Replacements at the interface of a minibinder and a YopX family protein

This site on a YopX family protein from Paenibacillus asks a binder to cover nonpolar side chains while accommodating the polar groups mixed in among them. Methionines, tyrosines and a tryptophan share the surface with lysines, arginines, histidines and exposed backbone. Burying the greasy parts is generally favorable, but any polar group stripped of its water needs a new partner.

Target sequence: MVREIIFRGQRIDNGEWVFGYYWQNCGGAFIQSREGSVYAGIHEVNPDTVGQYFGLKDAIETKLFPGDIIKTKHVRSTGEGFEIEDYEKIGVLEYYHGYHFGPRLRWKKGHMMIPNTSTLWRLKAEVLGSIYENPELIEV

Starting minibinder, 86 residues: QEVADSENARIRWRQGDGVVDITVDRFADDPPDPDNPLRTLTFRVRPPAGMQLFSAFVEDDNLVLLFVRADGELLEISVNLERLRR

Predicted structure:
């Protein structure tokens, strides 16, 4: 299946997210949305907030973009293997530029995984917000 | 054979006959060279009863293995890679 090409960005006039076709010129950065009316759909956006859909979804089918903050649910042994503990991780989804390229879910410096949809589903991944709206939720 | 990637690490595994055979490649930070790992470790683990490995990642010197049971229950098991080094 071919992945949908979708960009998002925050409107400069009200800070709300718009989704669609991204283009820029010397006058600014813009997203043309597909909210059913082409006429109402061109918005200037803050270029620092622009990101392309990774082709990944969280466990409730939310499309994932760079800058999204993701909660995952985990289970580990404690007490030398005698007890089981549920816990959560909170990380940022970002573009990874290392020995390979693609999305990464980073919990803190040096602690990360390369996600796929099956793993995110099994970890009950849920978008909590974004680094643009909720920077206090992540560790830098 | 299945693959997961992590910070400067590639984890490959094959499951069968009650065991999981795991290979971990570690790569340089800068410049990364995917064709020339700095270190490769190969080892075997016994999965928890009724569970299969579905993903993995590395945190510092620990390999974190993610297991799932058919009913969806999860379990993480950590393996210290420095204690496995030869």
């Amino acid at each position: 299946m071919v992945r949908e090409i979708i960009f998002r960005g925050q409107r400069i006039d009200n800070g709300e997210w718009v989704f669609g076709y991204y283009w820029q010129n010397c006058g600014g950065a813009f997203i043309q949305s597909r909210e059913g009316s082409v006429y109402a759909g061109i918005h200037e956006v803050n270029p620092d907030t622009v990101g392309q859909y990774f082709g990944l979804k969280d466990a409730i089918e939310t499309k994932l973009f760079p800058g999204d903050i993701i909660k995952t649910k985990h289970v580990r042994s404690t007490g030398e293997g005698f007890e089981i503990e549920d816990y959560e991780k909170i990380g940022v989804l970002e573009y990874y530029h290392g020995y390979h390229f693609g999305p990464r879910l980073r919990w803190k410096k040096g602690h990360m995984m390369i996600p796929n949809t099956s793993t995110l589903w099994r970890l009950k991944a849920e978008v909590l917000g974004s680094i643009y709206e909720n920077p206090e939720l992540i560790e830098v | 054979q299945e693959v997961a990637d992590s910070e400067n690490a590639r984890i490959r595994w094959r499951q069968g006959d009650g065991v999981v055979d795991i290979t971990v490649d570690r790569f340089a930070d800068d410049p990364p060279d995917p064709d020339n790992p700095l270190r490769t470790l190969t080892f075997r683990v016994r999965p928890p009863a009724g569970m299969q490995l579905f993903s993995a990642f590395v945190e510092d010197d620990n390999l974190v293995l993610l297991f799932v049971r058919a009913d969806g229950e999860l379990l993480e098991i950590s393996v210290n890679l420095e204690r496995l080094r030869r």

All structures and binding outcomes here are computed from modelled interfaces, and none is measured. Each mutant is made from and compared with the template, meaning the best design so far, which at first is the starting sequence. Replacements are always in the binder.

1. E76H, compared with the template, is predicted to reduce affinity sharply. The glutamate, on binder strand 7, hydrogen bonds to target H74 and Y87, lies against target R76 and pairs its backbone with that of target V75. Histidine keeps contact only with V75, and binder L74 and L75 lose packing too. It apparently cannot stand in for the carboxylate, so E76 stays.

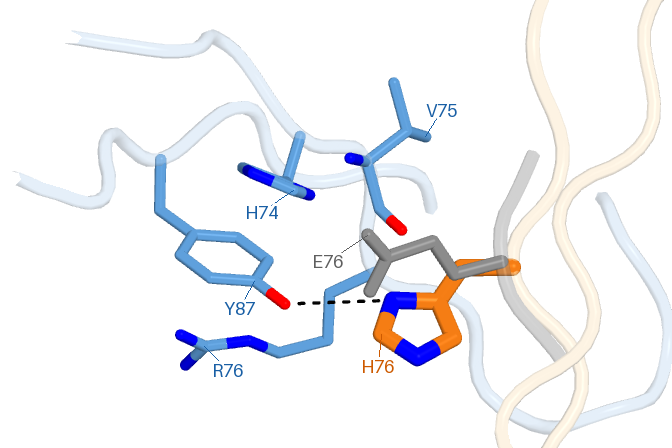
E76H, with the old side chain in gray, the new one in orange, and target H74, V75, R76 and Y87 in blue. Dashes in these pictures mark polar contacts in a single prediction; only those that persist from model to model count as bonds in the text.

2. Of the template and the E76R mutant, the better predicted binder is the template, by far. Arginine puts a long, positive hydrogen bond donor where an acceptor meets target H74 and Y87, close to target R76. The mutant has no reliable modelled placement, so charge repulsion is only an inference from the template's structure.

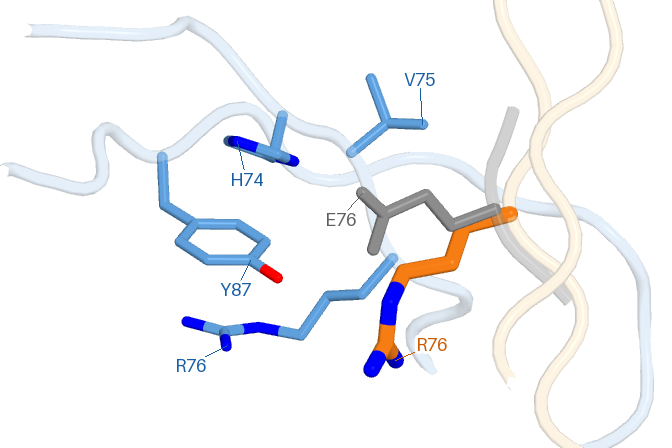
E76R beside target H74, V75, R76 and Y87.

3. For F27L, the computed result is weaker binding. Phenylalanine and leucine both rest against target Y99 from this binder loop, but the surroundings change. Binder D5 and the backbone of binder A9 lose their hydrogen bonds to Y99, binder E7 leaves target G110, and binder R10 comes against Y99. The aromatic ring may help hold that tyrosine in position for its other partners, and F27 is kept.

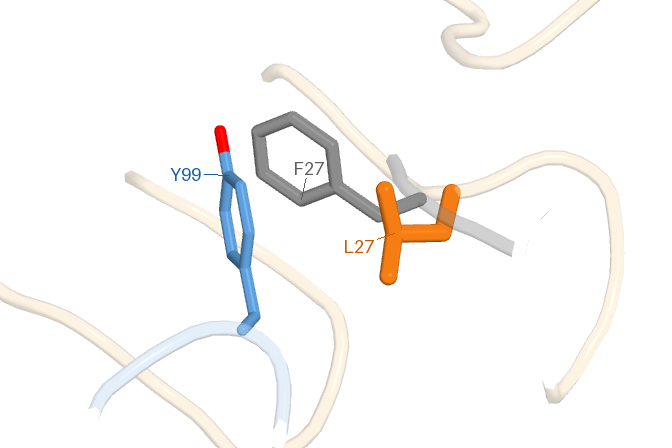
F27L next to target Y99.

4. Put simply, E76K is expected to make this binder stick much less tightly. Lysine, like arginine, reverses the charge and cannot accept hydrogen bonds from target H74 or Y87, and again no credible complex emerges. With histidine and both basic side chains faring badly, the acid itself seems to matter.

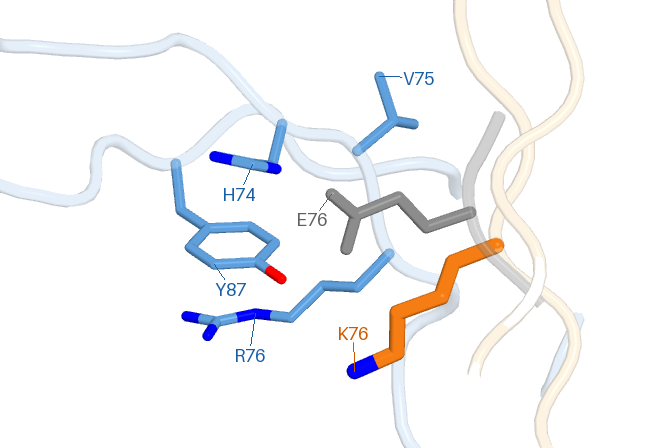
E76K with target H74, V75, R76 and Y87.

5. F57Y is predicted to leave affinity about where the template has it. On binder strand 5, the phenylalanine lies against target K89, W107 and M113. Tyrosine keeps W107 and M113 but lets go of K89, while binder L66 parts from target L123. An aromatic ring on the tryptophan and methionine seems sufficient, and with no gain from the hydroxyl, F57 remains.

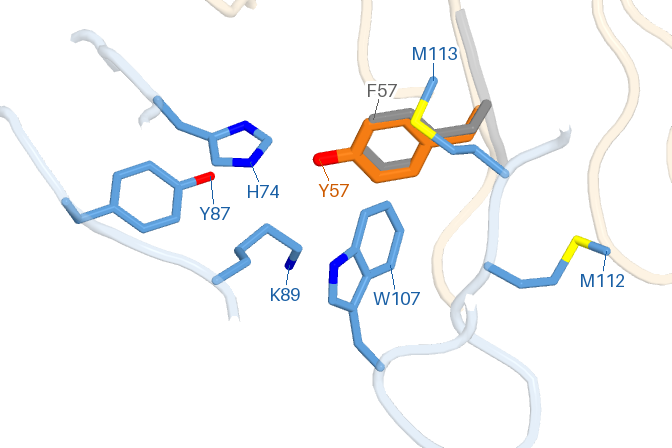
F57Y among target residues including K89, W107 and M113.

6. Between the template and L66E, the prediction strongly favors the template. The leucine on binder strand 6 touches L123 in the target's helix, whereas the mutant cannot be placed with confidence. Mutant 5 loses that same contact at no evident cost, so the likelier trouble is a charge in nonpolar surroundings, which could disturb either the interface or the binder's own sheet.

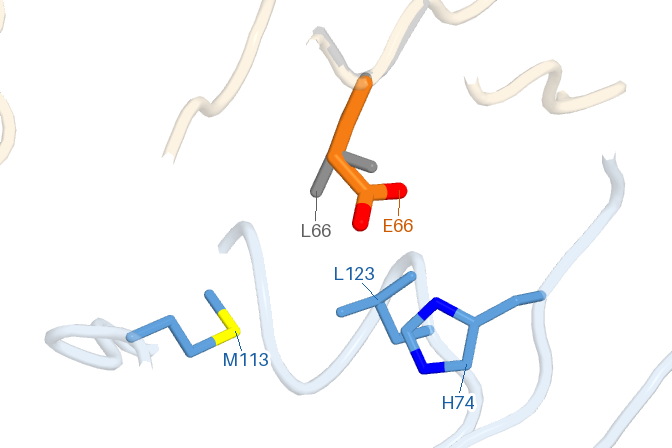
L66E near target H74, M113 and L123.

7. Computed binding for F54M/F57S is much weaker. Binder strand 5 gives up the ring that covers target T119 and R122, along with the ring that covers target K89, W107 and M113. No dependable bound structure results. Flexible methionine and small, polar serine plausibly supply too little packing surface, though the loss cannot be divided between them.

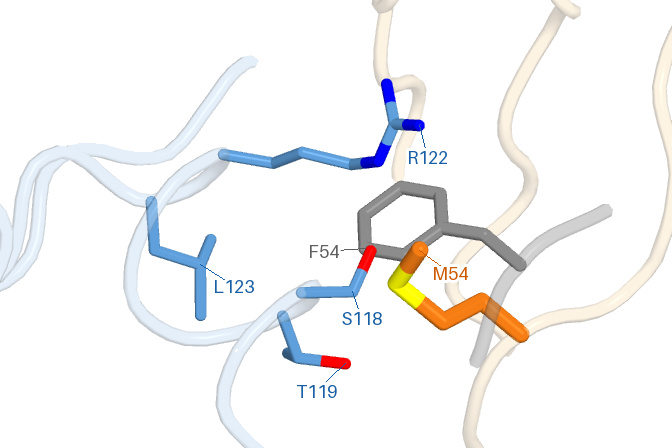
The F54M replacement with target S118, T119, R122 and L123.

8. In plain terms, L74I is predicted to make the binder stick more tightly. Leucine on binder strand 7 reaches target V75, R122 and L123, and of these isoleucine keeps only V75, so the contacts do not explain the gain. One possibility is that a beta-branched residue, well suited to strands, steadies the segment that pairs with the target's backbone. L74I joins the template.

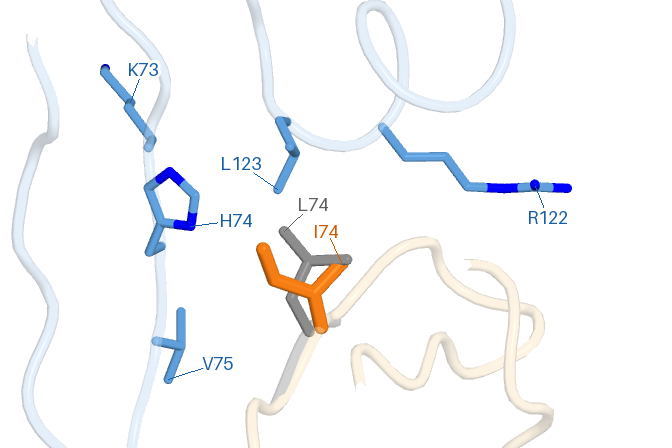
L74I with target K73, H74, V75, R122 and L123.

9. D5Y/E7G, compared with the new template, is predicted to roughly preserve affinity. On binder strand 1, tyrosine gives up the aspartate's hydrogen bond to target Y99, keeps the packing against target Y99 and I114, and adds target H100. Glycine in the following loop loses the salt bridge to target R104 and only grazes the surface. Binder A9 and P32 also lose contact with target Y99 and G98, respectively. The replacements could be individually neutral or could cancel, and the pair is not adopted.

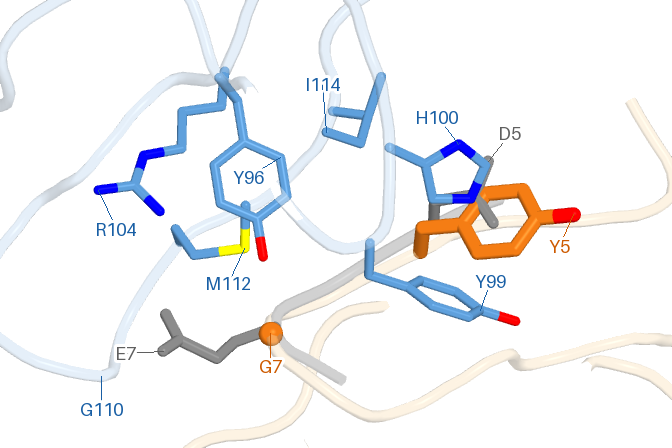
D5Y/E7G with target residues including Y99, H100, R104, M112 and I114.

10. Of the template and the E7V mutant, neither is clearly the better predicted binder. Valine stays against target M112 but loses both the salt bridge to target R104 and the contact with target G110. That ion pair seems to be worth little, as is common when water competes for the charges. The template is unchanged.

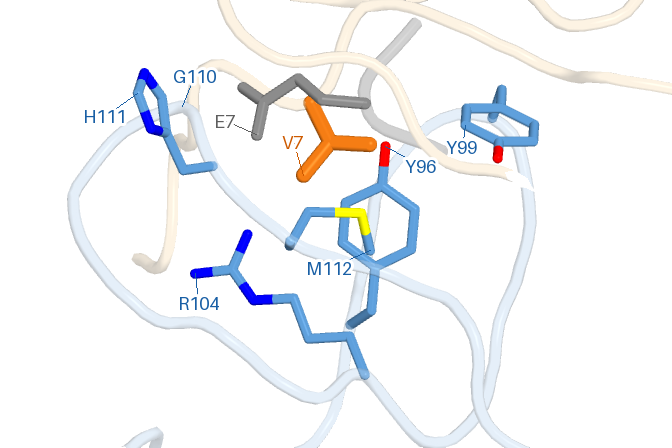
E7V near target R104, G110 and M112.

11. For D60A, the computation gives weaker binding. The aspartate sits in the binder loop after strand 5 and hydrogen bonds to target H111, while alanine finds no lasting contact. Nothing else at the interface changes, which suggests that this polar interaction is useful. D60 is retained.

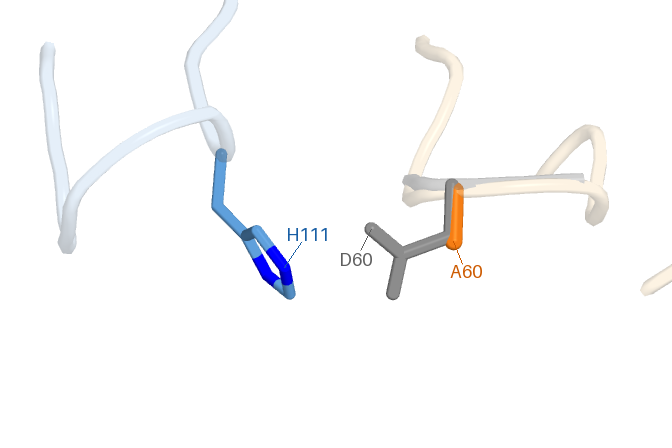
D60A beside target H111.

12. Simply put, F57Y/L66F is expected to loosen the binder's hold. Tyrosine again keeps target W107 and M113 while losing target K89. Phenylalanine at binder position 66 keeps target L123 and extends to target H74, as binder E76 loses its packing on that histidine and binder E7 leaves target G110. Since F57Y alone is neutral on the earlier template, crowding by the new ring at 66 is the likelier cause. Neither replacement is kept.

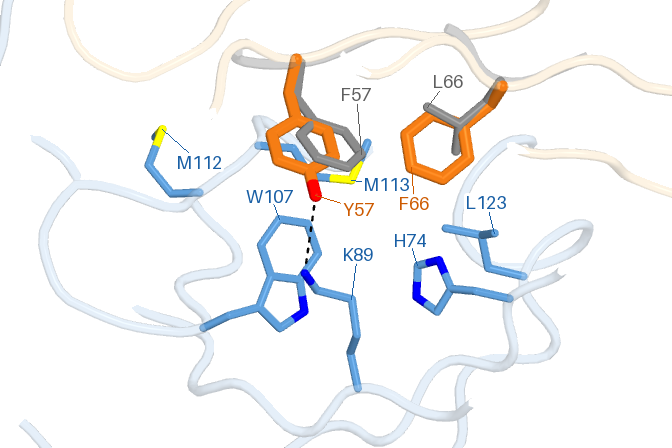
F57Y/L66F with target H74, K89, W107, M113 and L123.

13. S55N/I74L is predicted to bind about as well as the template. Serine on binder strand 5 hardly reaches the target, whereas asparagine hydrogen bonds to target T119. The restored leucine regains target R122 and L123. Elsewhere, the backbone of binder S6 gains a bond to target Y99, binder D5 loses its backbone pairing with target I114, and binder L66 leaves target L123. Because I74L undoes an earlier gain, the asparagine may be compensating. The template keeps S55 and I74.

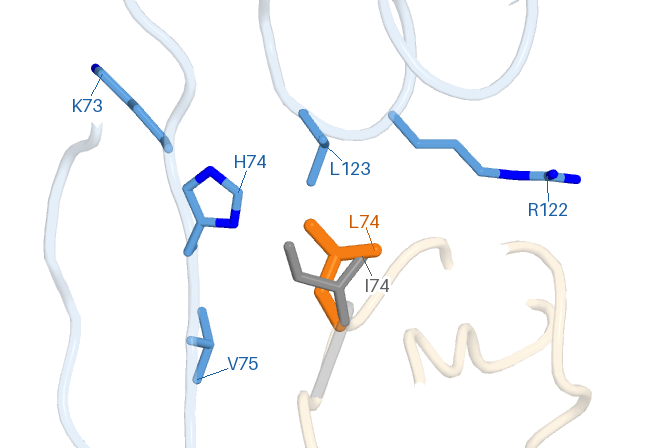
The I74L replacement with target H74, V75, R122 and L123.

14. Of the template and the D5Y mutant, the better predicted binder is the mutant. Tyrosine lies against target Y99, H100 and I114 and preserves the backbone pairing with I114. The aspartate's hydrogen bond to Y99 goes, but the backbone of binder S6 supplies one. Broader aromatic packing probably explains the gain, which comes even as binder E7 loses its salt bridge to target R104. This also implies that glycine at position 7 offsets the benefit in mutant 9. D5Y is carried forward with L74I.

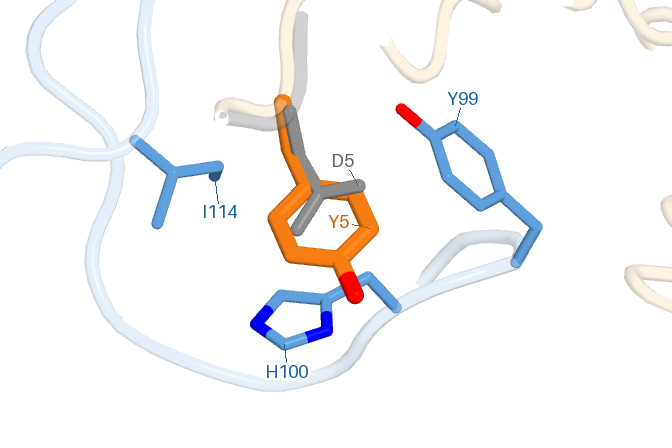
D5Y against target Y99, H100 and I114.

15. The computed outcome for F54N/E59I is far weaker binding. On binder strand 5, asparagine replaces the ring that rests on target T119 and R122, and isoleucine removes the charge that pairs with target K89. A nonpolar contact thus turns polar and a charged one turns nonpolar. The modelled complex is too uncertain to read, and either replacement could be responsible.

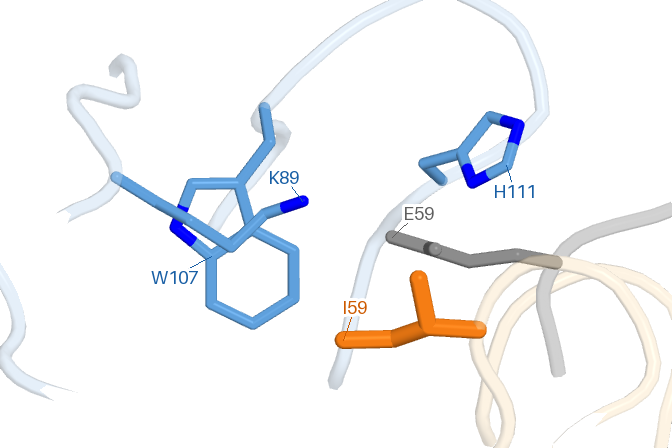
The E59I replacement near target K89, W107 and H111.

16. In short, E59S is predicted to make the binder stick far less tightly. The glutamate forms a salt bridge with target K89 and leans on target H111. Serine hydrogen bonds to H111 but leaves the lysine without that partner. Packing is also lost between binder F57, I74 and E76 and target K89, H74 and V75, respectively. Unlike the ion pair at binder position 7, this one appears to support a wider region, and E59 stays.

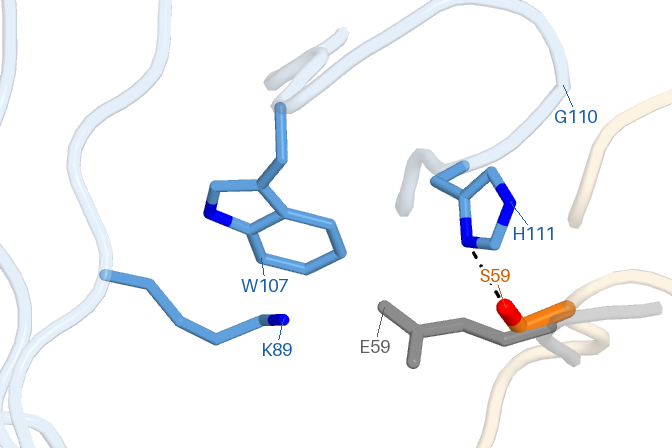
E59S with target K89, W107, G110 and H111.

17. A9I/I74Y, relative to the template, is predicted to reduce affinity greatly. Tyrosine at 74 hydrogen bonds to target H74 and adds packing on target L123, but isoleucine on binder strand 2 loses the alanine's backbone bond to target Y99. The nearby region rearranges: binder Y5 and S6 lose backbone bonds to target I114 and Y99, while binder N8 and A28 pick up Y99 and binder E7 regains target R104. The new contacts may reflect a poorer overall fit, although neither replacement is tested alone. Both are dropped.

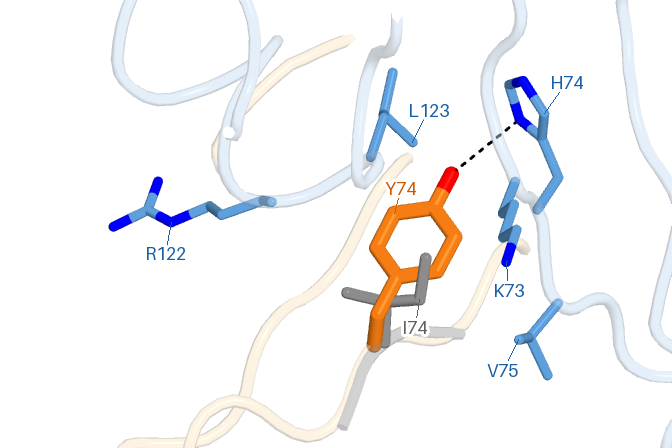
The I74Y replacement with target H74, V75, R122 and L123.

18. Between the template and E7H/S55D, the mutant is predicted to be the better binder. Histidine in the binder loop keeps target G110 and adds target M112. Aspartate hydrogen bonds to target N116 and T119, where serine makes only glancing contact. Binder P31 also meets target G98, while binder L66 and I74 slip off target L123 and H74. A longer hydrogen bond acceptor at 55 fits the hint from mutant 13, but the credit belongs to the pair, and both enter the template.

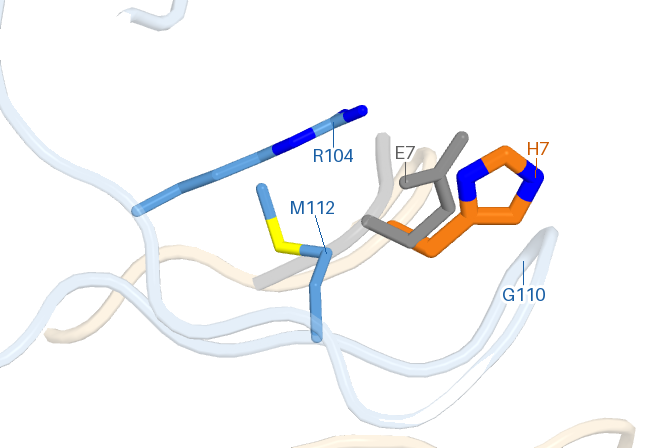
The E7H replacement beside target R104, G110 and M112.

19. For E76R on this template, computed binding is much weaker. The glutamate here hydrogen bonds to target H74 and Y87, and its backbone pairs with target V75 and S77. With arginine, as in mutant 2, there is no trustworthy bound arrangement. The gains elsewhere evidently cannot make up for reversing this charge, so E76 is kept.

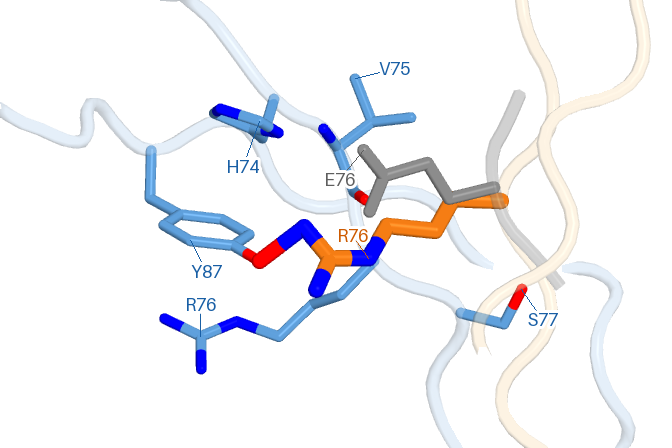
E76R with target H74, V75, R76, S77 and Y87.

The best design overall is mutant 18, which carries D5Y/E7H/S55D/L74I. It is predicted to bind far better than the starting design, and its interface is modelled with confidence.

Final sequence: QEVAYSHNARIRWRQGDGVVDITVDRFADDPPDPDNPLRTLTFRVRPPAGMQLFDAFVEDDNLVLLFVRADGEILEISVNLERLRR

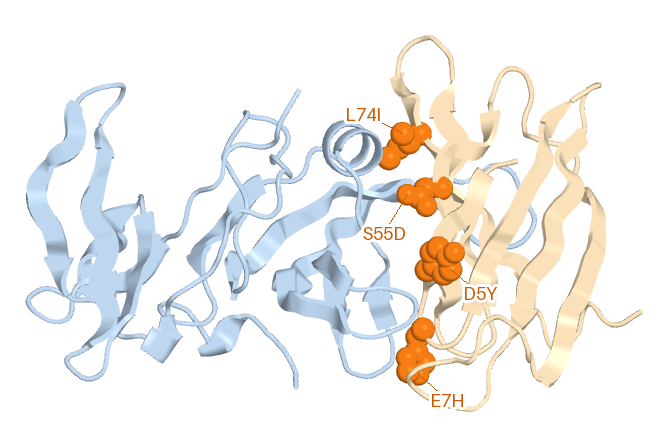
The whole final complex, with the target in pale blue, the binder in pale orange and the side chains that differ from the start as orange spheres.

What the predictions favor against this target is a set of well-placed acids around aromatic packing. Binder E76 should face target H74 and Y87, with its backbone paired to the target strand, and binder E59 should meet target K89. Binder D60 adds a useful hydrogen bond to target H111. Among the binder's rings, phenylalanine or tyrosine at 57 suits target W107 and M113, while Y5 and F27 suit target Y99. Binder F54 on the target helix also looks worth keeping, though it is only ever replaced alongside another residue.

At the remaining binder positions, the predictions prefer isoleucine to leucine at 74, and favor histidine at 7 together with an aspartate at 55 that reaches target N116 and T119. They argue most strongly against histidine or a basic residue at 76, serine at 59 and glutamate at 66. Leucine at 27 and alanine at 60 also carry a predicted cost, as, less certainly, do phenylalanine at 66 and glycine at 7.